How does an antibody hold on to a surface where greasy side chains lie right beside charged ones? On this helix and its neighbouring loop, isoleucines, a methionine and valines offer something to pack against, but acids and arginines sit among them, and burying a charge without a partner is costly.

The target is a DUF4406 domain-containing protein: MKKLFISQPMRGKSDEQIIAERRTAIQTAMHYLNEDVEVIDSFFKAAPHDAKPLWFLGKSLELLSTADVVYFADGWQDYRGCKIEHDCAEAYGIKIL

We start from this antibody Fv, numbered sequentially along each chain: VH: EVQLVESGGGLVQPGGSLRLSCAASGFTFRDYDMHWVRQAPGKGLEWVGLIDTSNGNTIYDPKFQDRATISADNSKNTAYLQMNSLRAEDTAVYYCARFSDSDRDYWGQGTLVTVSS VL: DIQMTQSPSSLSASVGDRVTITCRASRDIYKELNWYQQKPGKAPKVLIYYADKLIEGVPSRFSGSGSGTDYTLTISSLQPEDFATYYCLQSFVDPYTFGQGTKVEIK

Predicted complex (target, then binder):
């Protein structure tokens, strides 16, 4: 099954916004691929107590490396982590939706 | 506080028509889709359709598309369900609802439509 | 359209029992599944959204789980006020579709 990575800034967003953006990302990927997709889970429960932002970005890039397609939710251009993920997707040839 | 109140139910003969109203208060009406759901006596819940109050676009379950019309009047904070060509199987309590992905839903108390000869 | 198959259609249980209700979707709904409680003569009340998130004010004995096509509502210790009919709803694609309901009755 094709894998979808969603680059989604979450600060300041309600659960409703986050869920709706994920729905849009999934439906966009399904339309493009003409098949159901597996969403790569990027929620981290087991982060070290004192994990720095770079640690989280590193884990996100590991997950991105397994993706067939990537979706960038609205507002991603305002977030350093999302911009780095976008640069990596472009540089390493992961399809950006 | 969010409140939805349905009205317009009653007894109707087969082949007849009915217009149901859903008066909304306590929230910005045009920010939310308004949904209609029905429940026949002793049966489960059945989604009828929705209206996007911001633009007037509607979506229906295909089984109702030929004979249901959902509309809204944003100046009155009211959604409507028009049902035509009613049959006995349309006997149900009709609810309007404001669904949310992250907060409680709000439902009216329902209005009973009885289709009987 | 997405078909929601809910099971069982009814069950009998005693206060204090653990109750499990399942819904199966005809295709992946990506956790966009809500659980509702309905008492006779009343409108449904949402308990859980997005498969596993508890609505504020709902008792913690209610929990949801699942992903893909298979979803579960669990009541860890049934209370007298929990005797009701329960429905799942998928909201991933239009039309929204409910499961047929599970009536939880006193044993």
């Amino acid at each position: 099954m094709k894998k979808l990575f969603i680059s989604q800034p979450m600060r300041g967003k309600s659960d409703e916004q986050i869920i709706a953006e994920r729905r849009t990302a999934i439906q966009t990927a399904m339309h493009y691929l003409n098949e159901d997709v597996e969403v790569i889970d990027s929620f981290f429960k087991a982060a070290p107590h004192d994990a720095k932002p770079l640690w989280f970005l590193g884990k996100s890039l590991e997950l991105l490396s397994t993706a067939d397609v990537v979706y960038f939710a609205d507002g991603w251009q305002d977030y350093r982590g999302c911009k780095i993920e976008h640069d990596c997707a472009e540089a390493y040839g992961i399809k950006i939706l | 506080e969010v409140q939805l109140v349905e009205s317009g139910g009653g007894l109707v003969q087969p082949g007849g028509s009915l217009r149901l109203s859903c008066a909304a208060s306590g929230f910005t009406f045009r920010d939310y889709d308004m949904h209609w759901v029905r429940q026949a006596p002793g049966k489960g819940l059945e989604w009828v359709g929705l209206i996007d109050t911001s633009n007037g676009n509607t979506i229906y379950d295909p089984k109702f598309q030929d004979r249901a019309t959902i509309s809204a009047d944003n100046s009155k904070n009211t959604a409507y369900l028009q049902m035509n060509s009613l049959r006995a199987e349309d006997t149900a309590v009709y609810y309007c609802a404001r669904f949310s992905d992250s907060d409680r839903d709000y439902w009216g108390q329902g209005t009973l439509v009885t289709v009987s000869s | 359209d997405i078909q929601m198959t809910q099971s069982p259609s009814s069950l009998s249980a005693s206060v204090g029992d653990r109750v499990t209700i399942t819904c199966r979707a005809s295709r992946d709904i990506y956790k966009e599944l809500n659980w509702y409680q309905q008492k006779p003569g009343k409108a449904p009340k949402v308990l859980i959204y997005y498969a596993d998130k508890l609505i504020e004010g709902v008792p913690s004995r209610f929990s949801g789980s699942g992903s893909g096509t298979d979803y579960t509502l669990t009541i860890s210790s049934l209370q007298p006020e929990d005797f009701a009919t329960y429905y799942c709803l998928q909201s991933f694609v239009d039309p929204y579709t409910f499961g047929q309901g599970t009536k939880v009755e006193i044993k």

Every structure and binding effect here comes from computation, and none has been measured in a laboratory.

In the starting model, VH D101 and VL E32 form salt bridges with target R23, while VH S102 rests against target D15 and E16. VL Y49 and Y50 cover target I19, VL Y30 reaches the target's loop, and VL F92 lies along the helix. Each step modifies the parent sequence, meaning the best design so far, and is compared with it.

We begin with N to D at position 55 of VH, which leaves predicted binding about the same. Neither the amide nor the acid at this CDR-H2 position makes steady contact with the target, and the parent stays.

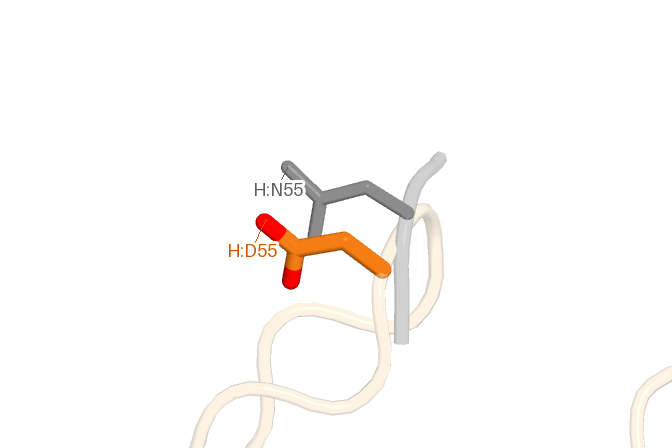
VH N55D, with no target residue close enough to draw; in the close-ups, old side chains are gray, new ones orange and target residues blue. Dashes in these pictures mark polar contacts in a single prediction; the description keeps to bonds found in a majority of the models.

Step two makes three VL substitutions: R to Y at position 27, Y to F at 49 and F to W at 92. This is a much poorer predicted binder, with no reliable placement on the target. R27 only grazes the target in the parent, but Y49 hydrogen bonds to target D15, and F92 fits against target R23, I26, Q27 and M30. The missing hydroxyl or the bulkier indole could each be responsible.

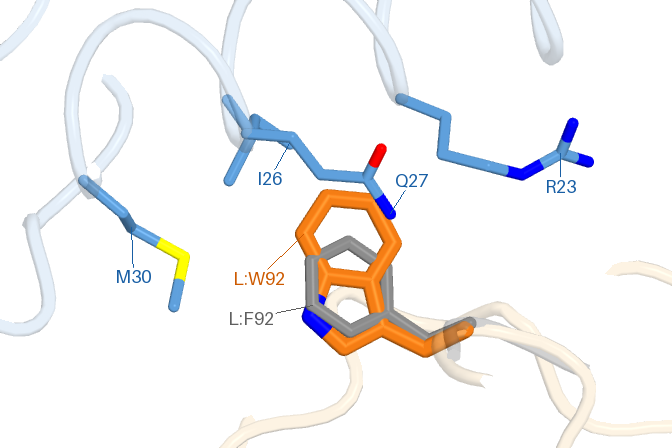
VL F92W laid onto the parent's pose, with target R23, I26, Q27 and M30.

Next come S to T at position 102 of VH, with Y to N at 50 and V to I at 93 of VL. Together they are expected to reduce affinity sharply, and the binding geometry becomes uncertain. Threonine may crowd the spot where serine hydrogen bonds to the backbone of target E16, and asparagine offers target I19 little of tyrosine's ring surface. V93 only brushes target Q27.

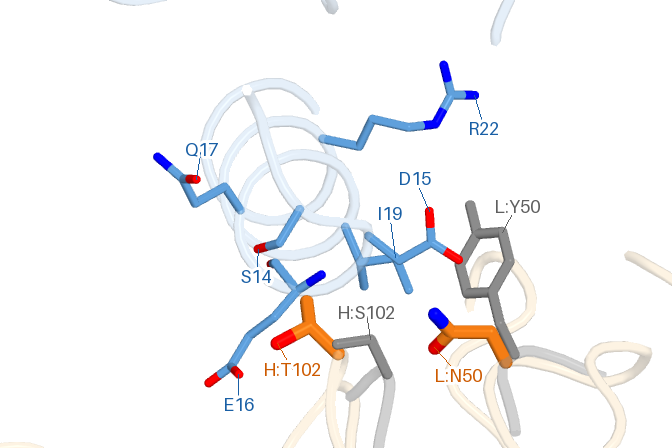
VH S102T and VL Y50N laid onto the parent's pose, near target D15, E16, I19 and R22.

Step four combines S to K at position 102 of VH with R to K at 27 and Y to F at 49 of VL, giving a poorer predicted binder. Lysine might seem suited to target D15 and E16, yet no dependable pose emerges. Its length may be awkward in serine's place, though phenylalanine also gives up the hydrogen bond to target D15.

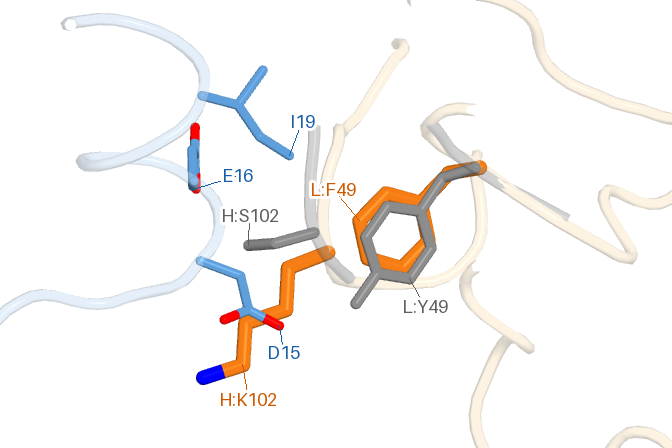
VL Y49F and VH S102K, with target D15, E16 and I19.

Now take F to Q at position 92 of VL, alone. Affinity is expected to fall steeply, and the model no longer settles on a pose. Glutamine keeps the backbone that could hydrogen bond to target Q27, so the likely loss is the CDR-L3 ring's packing against target I26, M30 and the stem of R23.

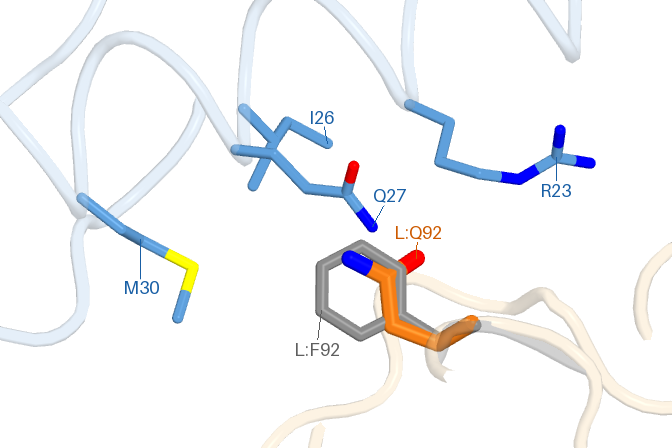
VL F92Q laid onto the parent's pose, with target R23, I26, Q27 and M30.

In step six, D to Y at position 33 and F to L at 99 of VH join D to S at 52 of VL. Predicted binding is essentially unchanged. None of these positions holds a steady contact, before or after. Elsewhere, VL K53 gains a salt bridge to target D15 and VH D101 stops packing on target E16. We keep the parent.

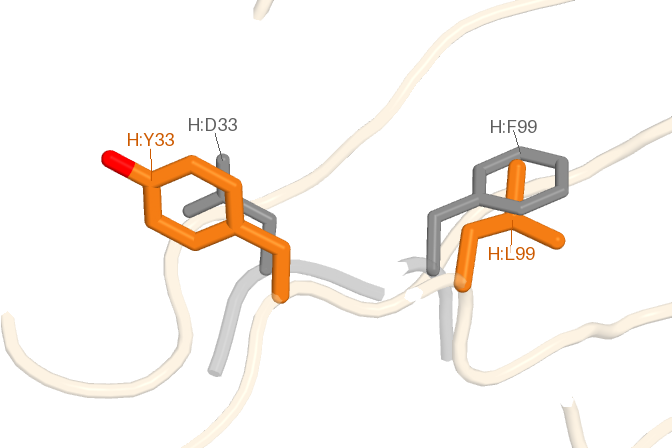
VH D33Y and F99L, with no target residue in drawing range.

Step seven brings S to D at position 102 of VH, with E to S at 32 and Y to H at 50 of VL. The result is a far poorer predicted binder, without a trustworthy pose. Any of them could hurt: aspartate faces the target's acidic D15 and E16, serine abandons a salt bridge to target R23, and histidine offers target I19 a smaller, more polar ring.

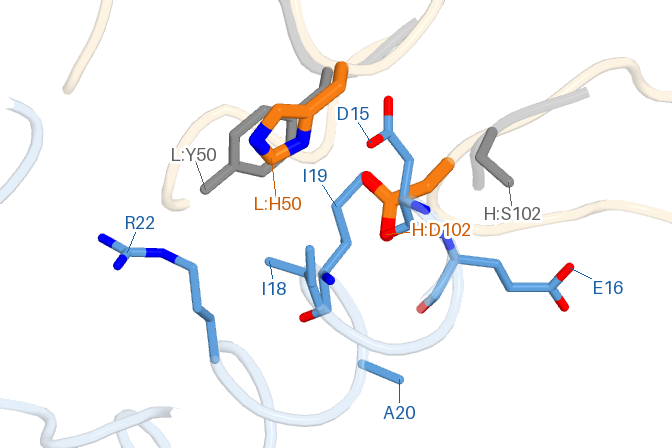
VH S102D and VL Y50H laid onto the parent's pose, near target D15, E16, I19 and R22.

Tried by itself, F to L at position 99 of VH makes little difference to predicted affinity. Neither side chain steadily touches the target. VH D101 again loses its packing on target E16, which suggests that this contact matters little. The parent stands.

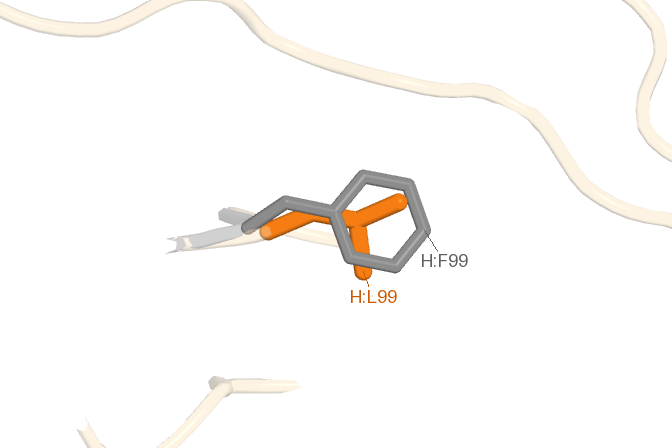
VH F99L, with no target residue near enough to show.

Step nine, D to K at position 33 of VH, is expected to enhance affinity. The contacts do not explain this, since neither residue engages the target from this CDR-H1 position. A distant attraction to the target's acids is possible, and would fit the lack of gain in the variant with neutral tyrosine here. K33 enters the parent sequence.

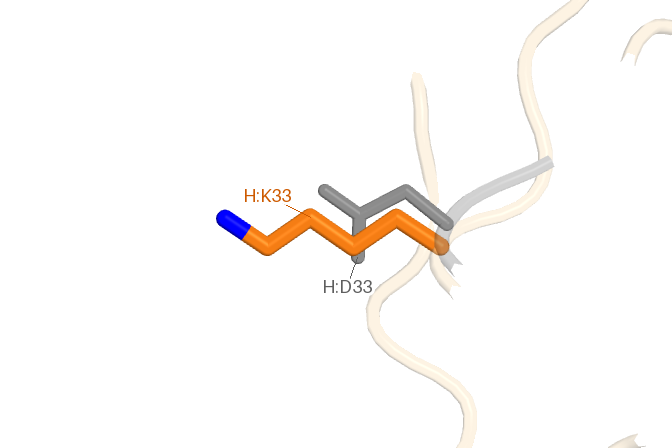
VH D33K, with no target residue close enough to draw.

We then make three VL substitutions, Y to F at position 30, Y to S at 50 and S to E at 91, and obtain a much poorer predicted binder that cannot be placed with confidence. Phenylalanine lacks the hydroxyl that presumably bonds Y30 to the backbone of target V37. Serine would uncover target I19, and glutamate adds bulk and charge where S91 just reaches target R23. We cannot divide the blame.

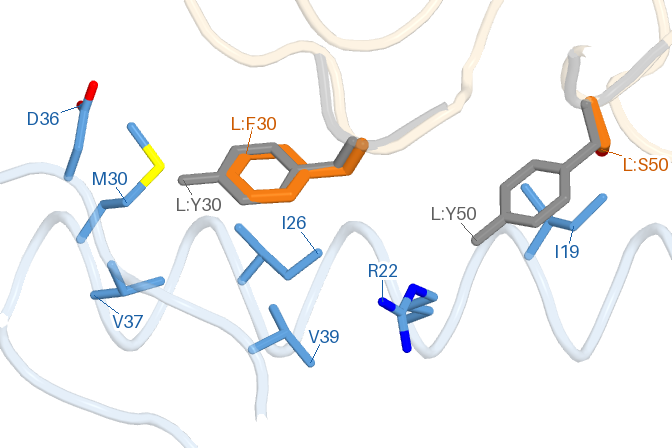
VL Y30F and Y50S laid onto the parent's pose, near target I19, I26, V37 and V39.

Step eleven is F to Y at position 92 of VL, and it is expected to reduce affinity greatly. One added hydroxyl is enough to leave the pose unresolved. Aromatic character is apparently insufficient here: the space beside target I26 and M30 may have neither room nor a partner for a polar tip.

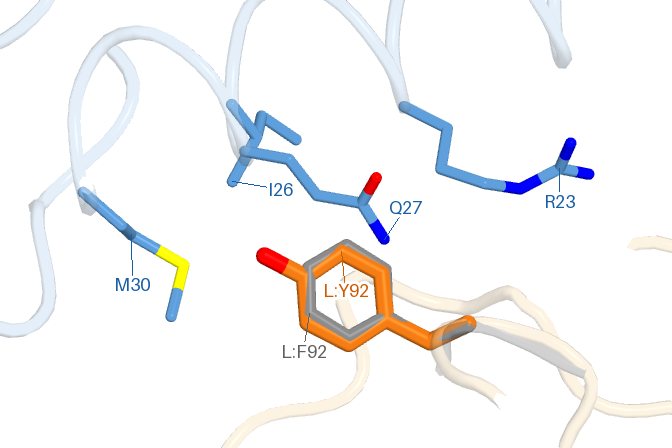
VL F92Y laid onto the parent's pose, with target R23, I26, Q27 and M30.

With S to G at position 102 of VH, plus K to H at 53 and F to L at 92 of VL, we have a far poorer predicted binder and no convincing complex. Glycine removes the side chain lying against target D15 and E16, and histidine weakens the positive charge near D15. Leucine stays hydrophobic but may not fill phenylalanine's place, although this combination cannot prove it.

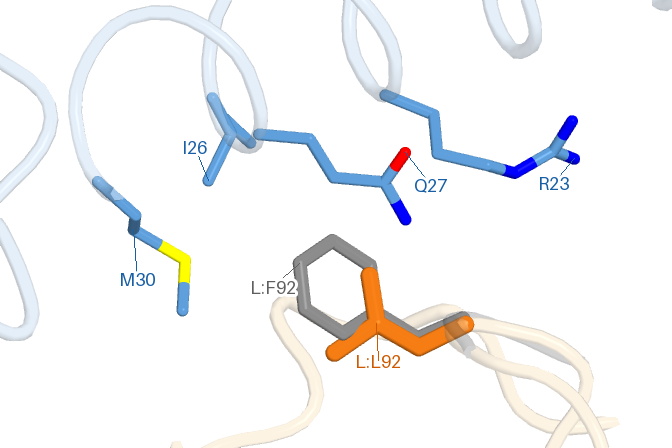
VL F92L laid onto the parent's pose, with target R23, I26, Q27 and M30.

Step thirteen changes Y to N at position 30 of VL. Predicted affinity drops sharply, and the pose becomes unreliable. From CDR-L1, tyrosine packs on target I26 and V39 while hydrogen bonding to the V37 backbone. Asparagine can form hydrogen bonds too, but is probably too short and polar to do both jobs.

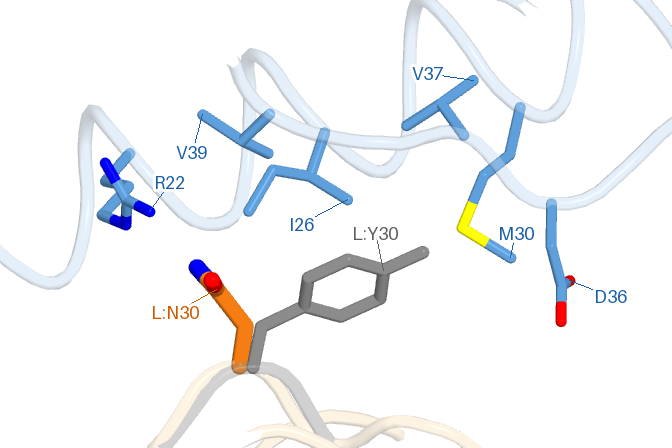
VL Y30N laid onto the parent's pose, near target I26, V37 and V39.

Next, S to H at position 102 of VH accompanies Y to H at 30 and Y to R at 49 of VL. This variant is a much poorer predicted binder, with no well-defined pose. Histidine is bulkier than serine and has less reach than tyrosine. Arginine at framework position 49 could pair with target D15, but sacrifices a ring against target I19. Their separate effects are unknown.

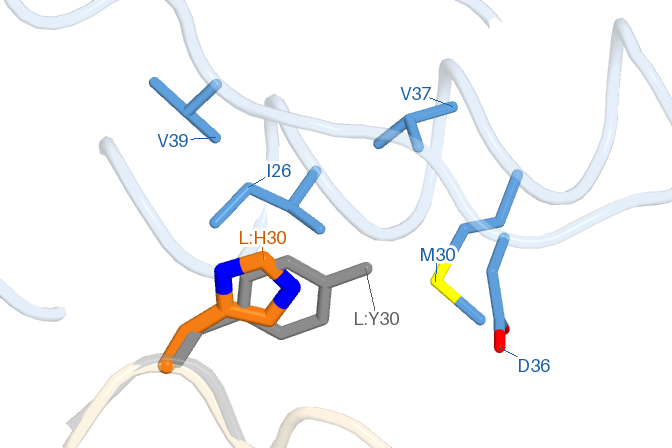
VL Y30H, with target I26, M30, D36, V37 and V39.

Step fifteen, V to Y at position 93 of VL, yields a better predicted binder. Where valine only skims target Q27, tyrosine packs on target M30, and aromatic rings make good partners for methionine. That gain seems to outweigh the losses: VL F92 gives up its packing and hydrogen bond with target Q27, and VH S102 its hydrogen bond to target E16. We carry Y93 forward.

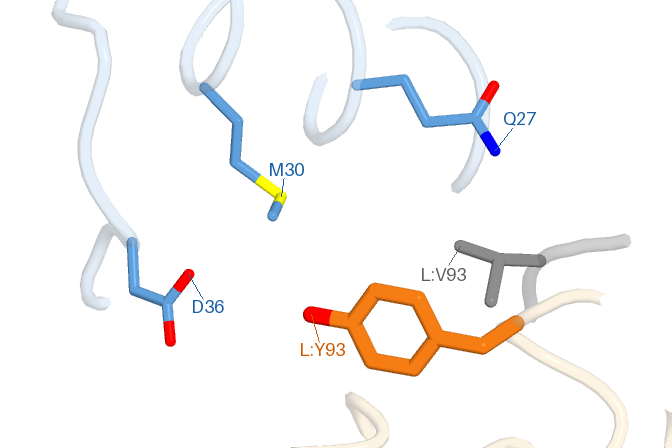
VL V93Y, with target Q27, M30 and D36.

Three VH substitutions follow in CDR-H3: F to L at position 99, D to F at 101 and R to N at 104. They are expected to enhance affinity. Yet D101's salt bridge to target R23 disappears, F101 only grazes target I19, and VL E32 stops packing on I19. Positions 99 and 104 make no steady contact, so the contacts leave the gain unexplained. L99 was neutral alone in an earlier parent, which points tentatively to the other two. All three join the parent sequence.

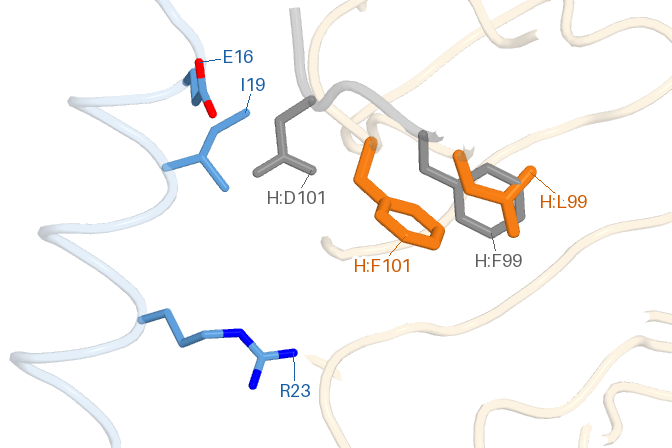
VH D101F and F99L, with target E16, I19 and R23.

Step seventeen pairs Y to H at position 32 and N to D at 55 of VH with D to K at 94 of VL. Expected affinity hardly moves. None of these residues engages the target in either form, and although VL E32 regains its packing on target I19, the parent is retained.

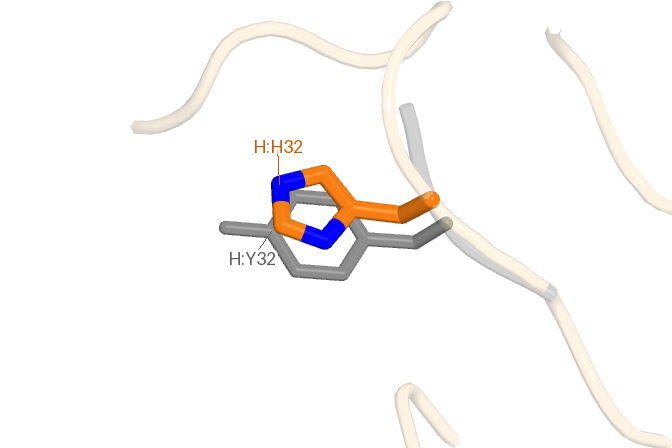
VH Y32H, with no target residue within drawing distance.

The best design therefore carries VH K33, L99, F101 and N104, with VL Y93. It has a confidently modelled interface and is a far better predicted binder than the start: VH: EVQLVESGGGLVQPGGSLRLSCAASGFTFRDYKMHWVRQAPGKGLEWVGLIDTSNGNTIYDPKFQDRATISADNSKNTAYLQMNSLRAEDTAVYYCARLSFSDNDYWGQGTLVTVSS VL: DIQMTQSPSSLSASVGDRVTITCRASRDIYKELNWYQQKPGKAPKVLIYYADKLIEGVPSRFSGSGSGTDYTLTISSLQPEDFATYYCLQSFYDPYTFGQGTKVEIK

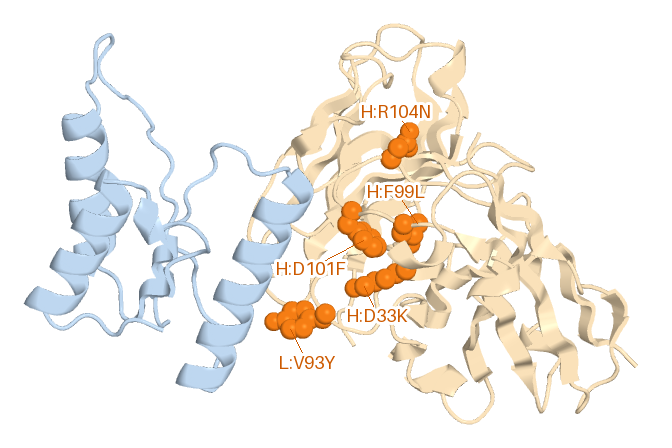
The final complex, with the target pale blue, the binder pale orange and side chains that differ from the start as orange spheres.

So what does this target want? The predictions favor VL aromatics on its hydrophobic patches: phenylalanine at 92 against target R23, I26 and M30, tyrosine at 93 on M30, and tyrosine at 30 linking I26 to the loop at V37 and V39. They disfavor glutamine or tyrosine at 92 and asparagine at 30.

The modelled interface also keeps VL Y49 and Y50 over target I19, small polar VH S102 beside target D15 and E16, and salt bridges from VL E32 to target R23 and VL R27 to target D36. Replacing these residues lowers predicted affinity, but only combinations were tried, so the case for each is weaker. Away from direct contact, the predictions favor lysine at VH 33, and the salt bridge from VH 101 appears dispensable. Above all, they favor preserving the fitted VL rings and extending the packing beside them.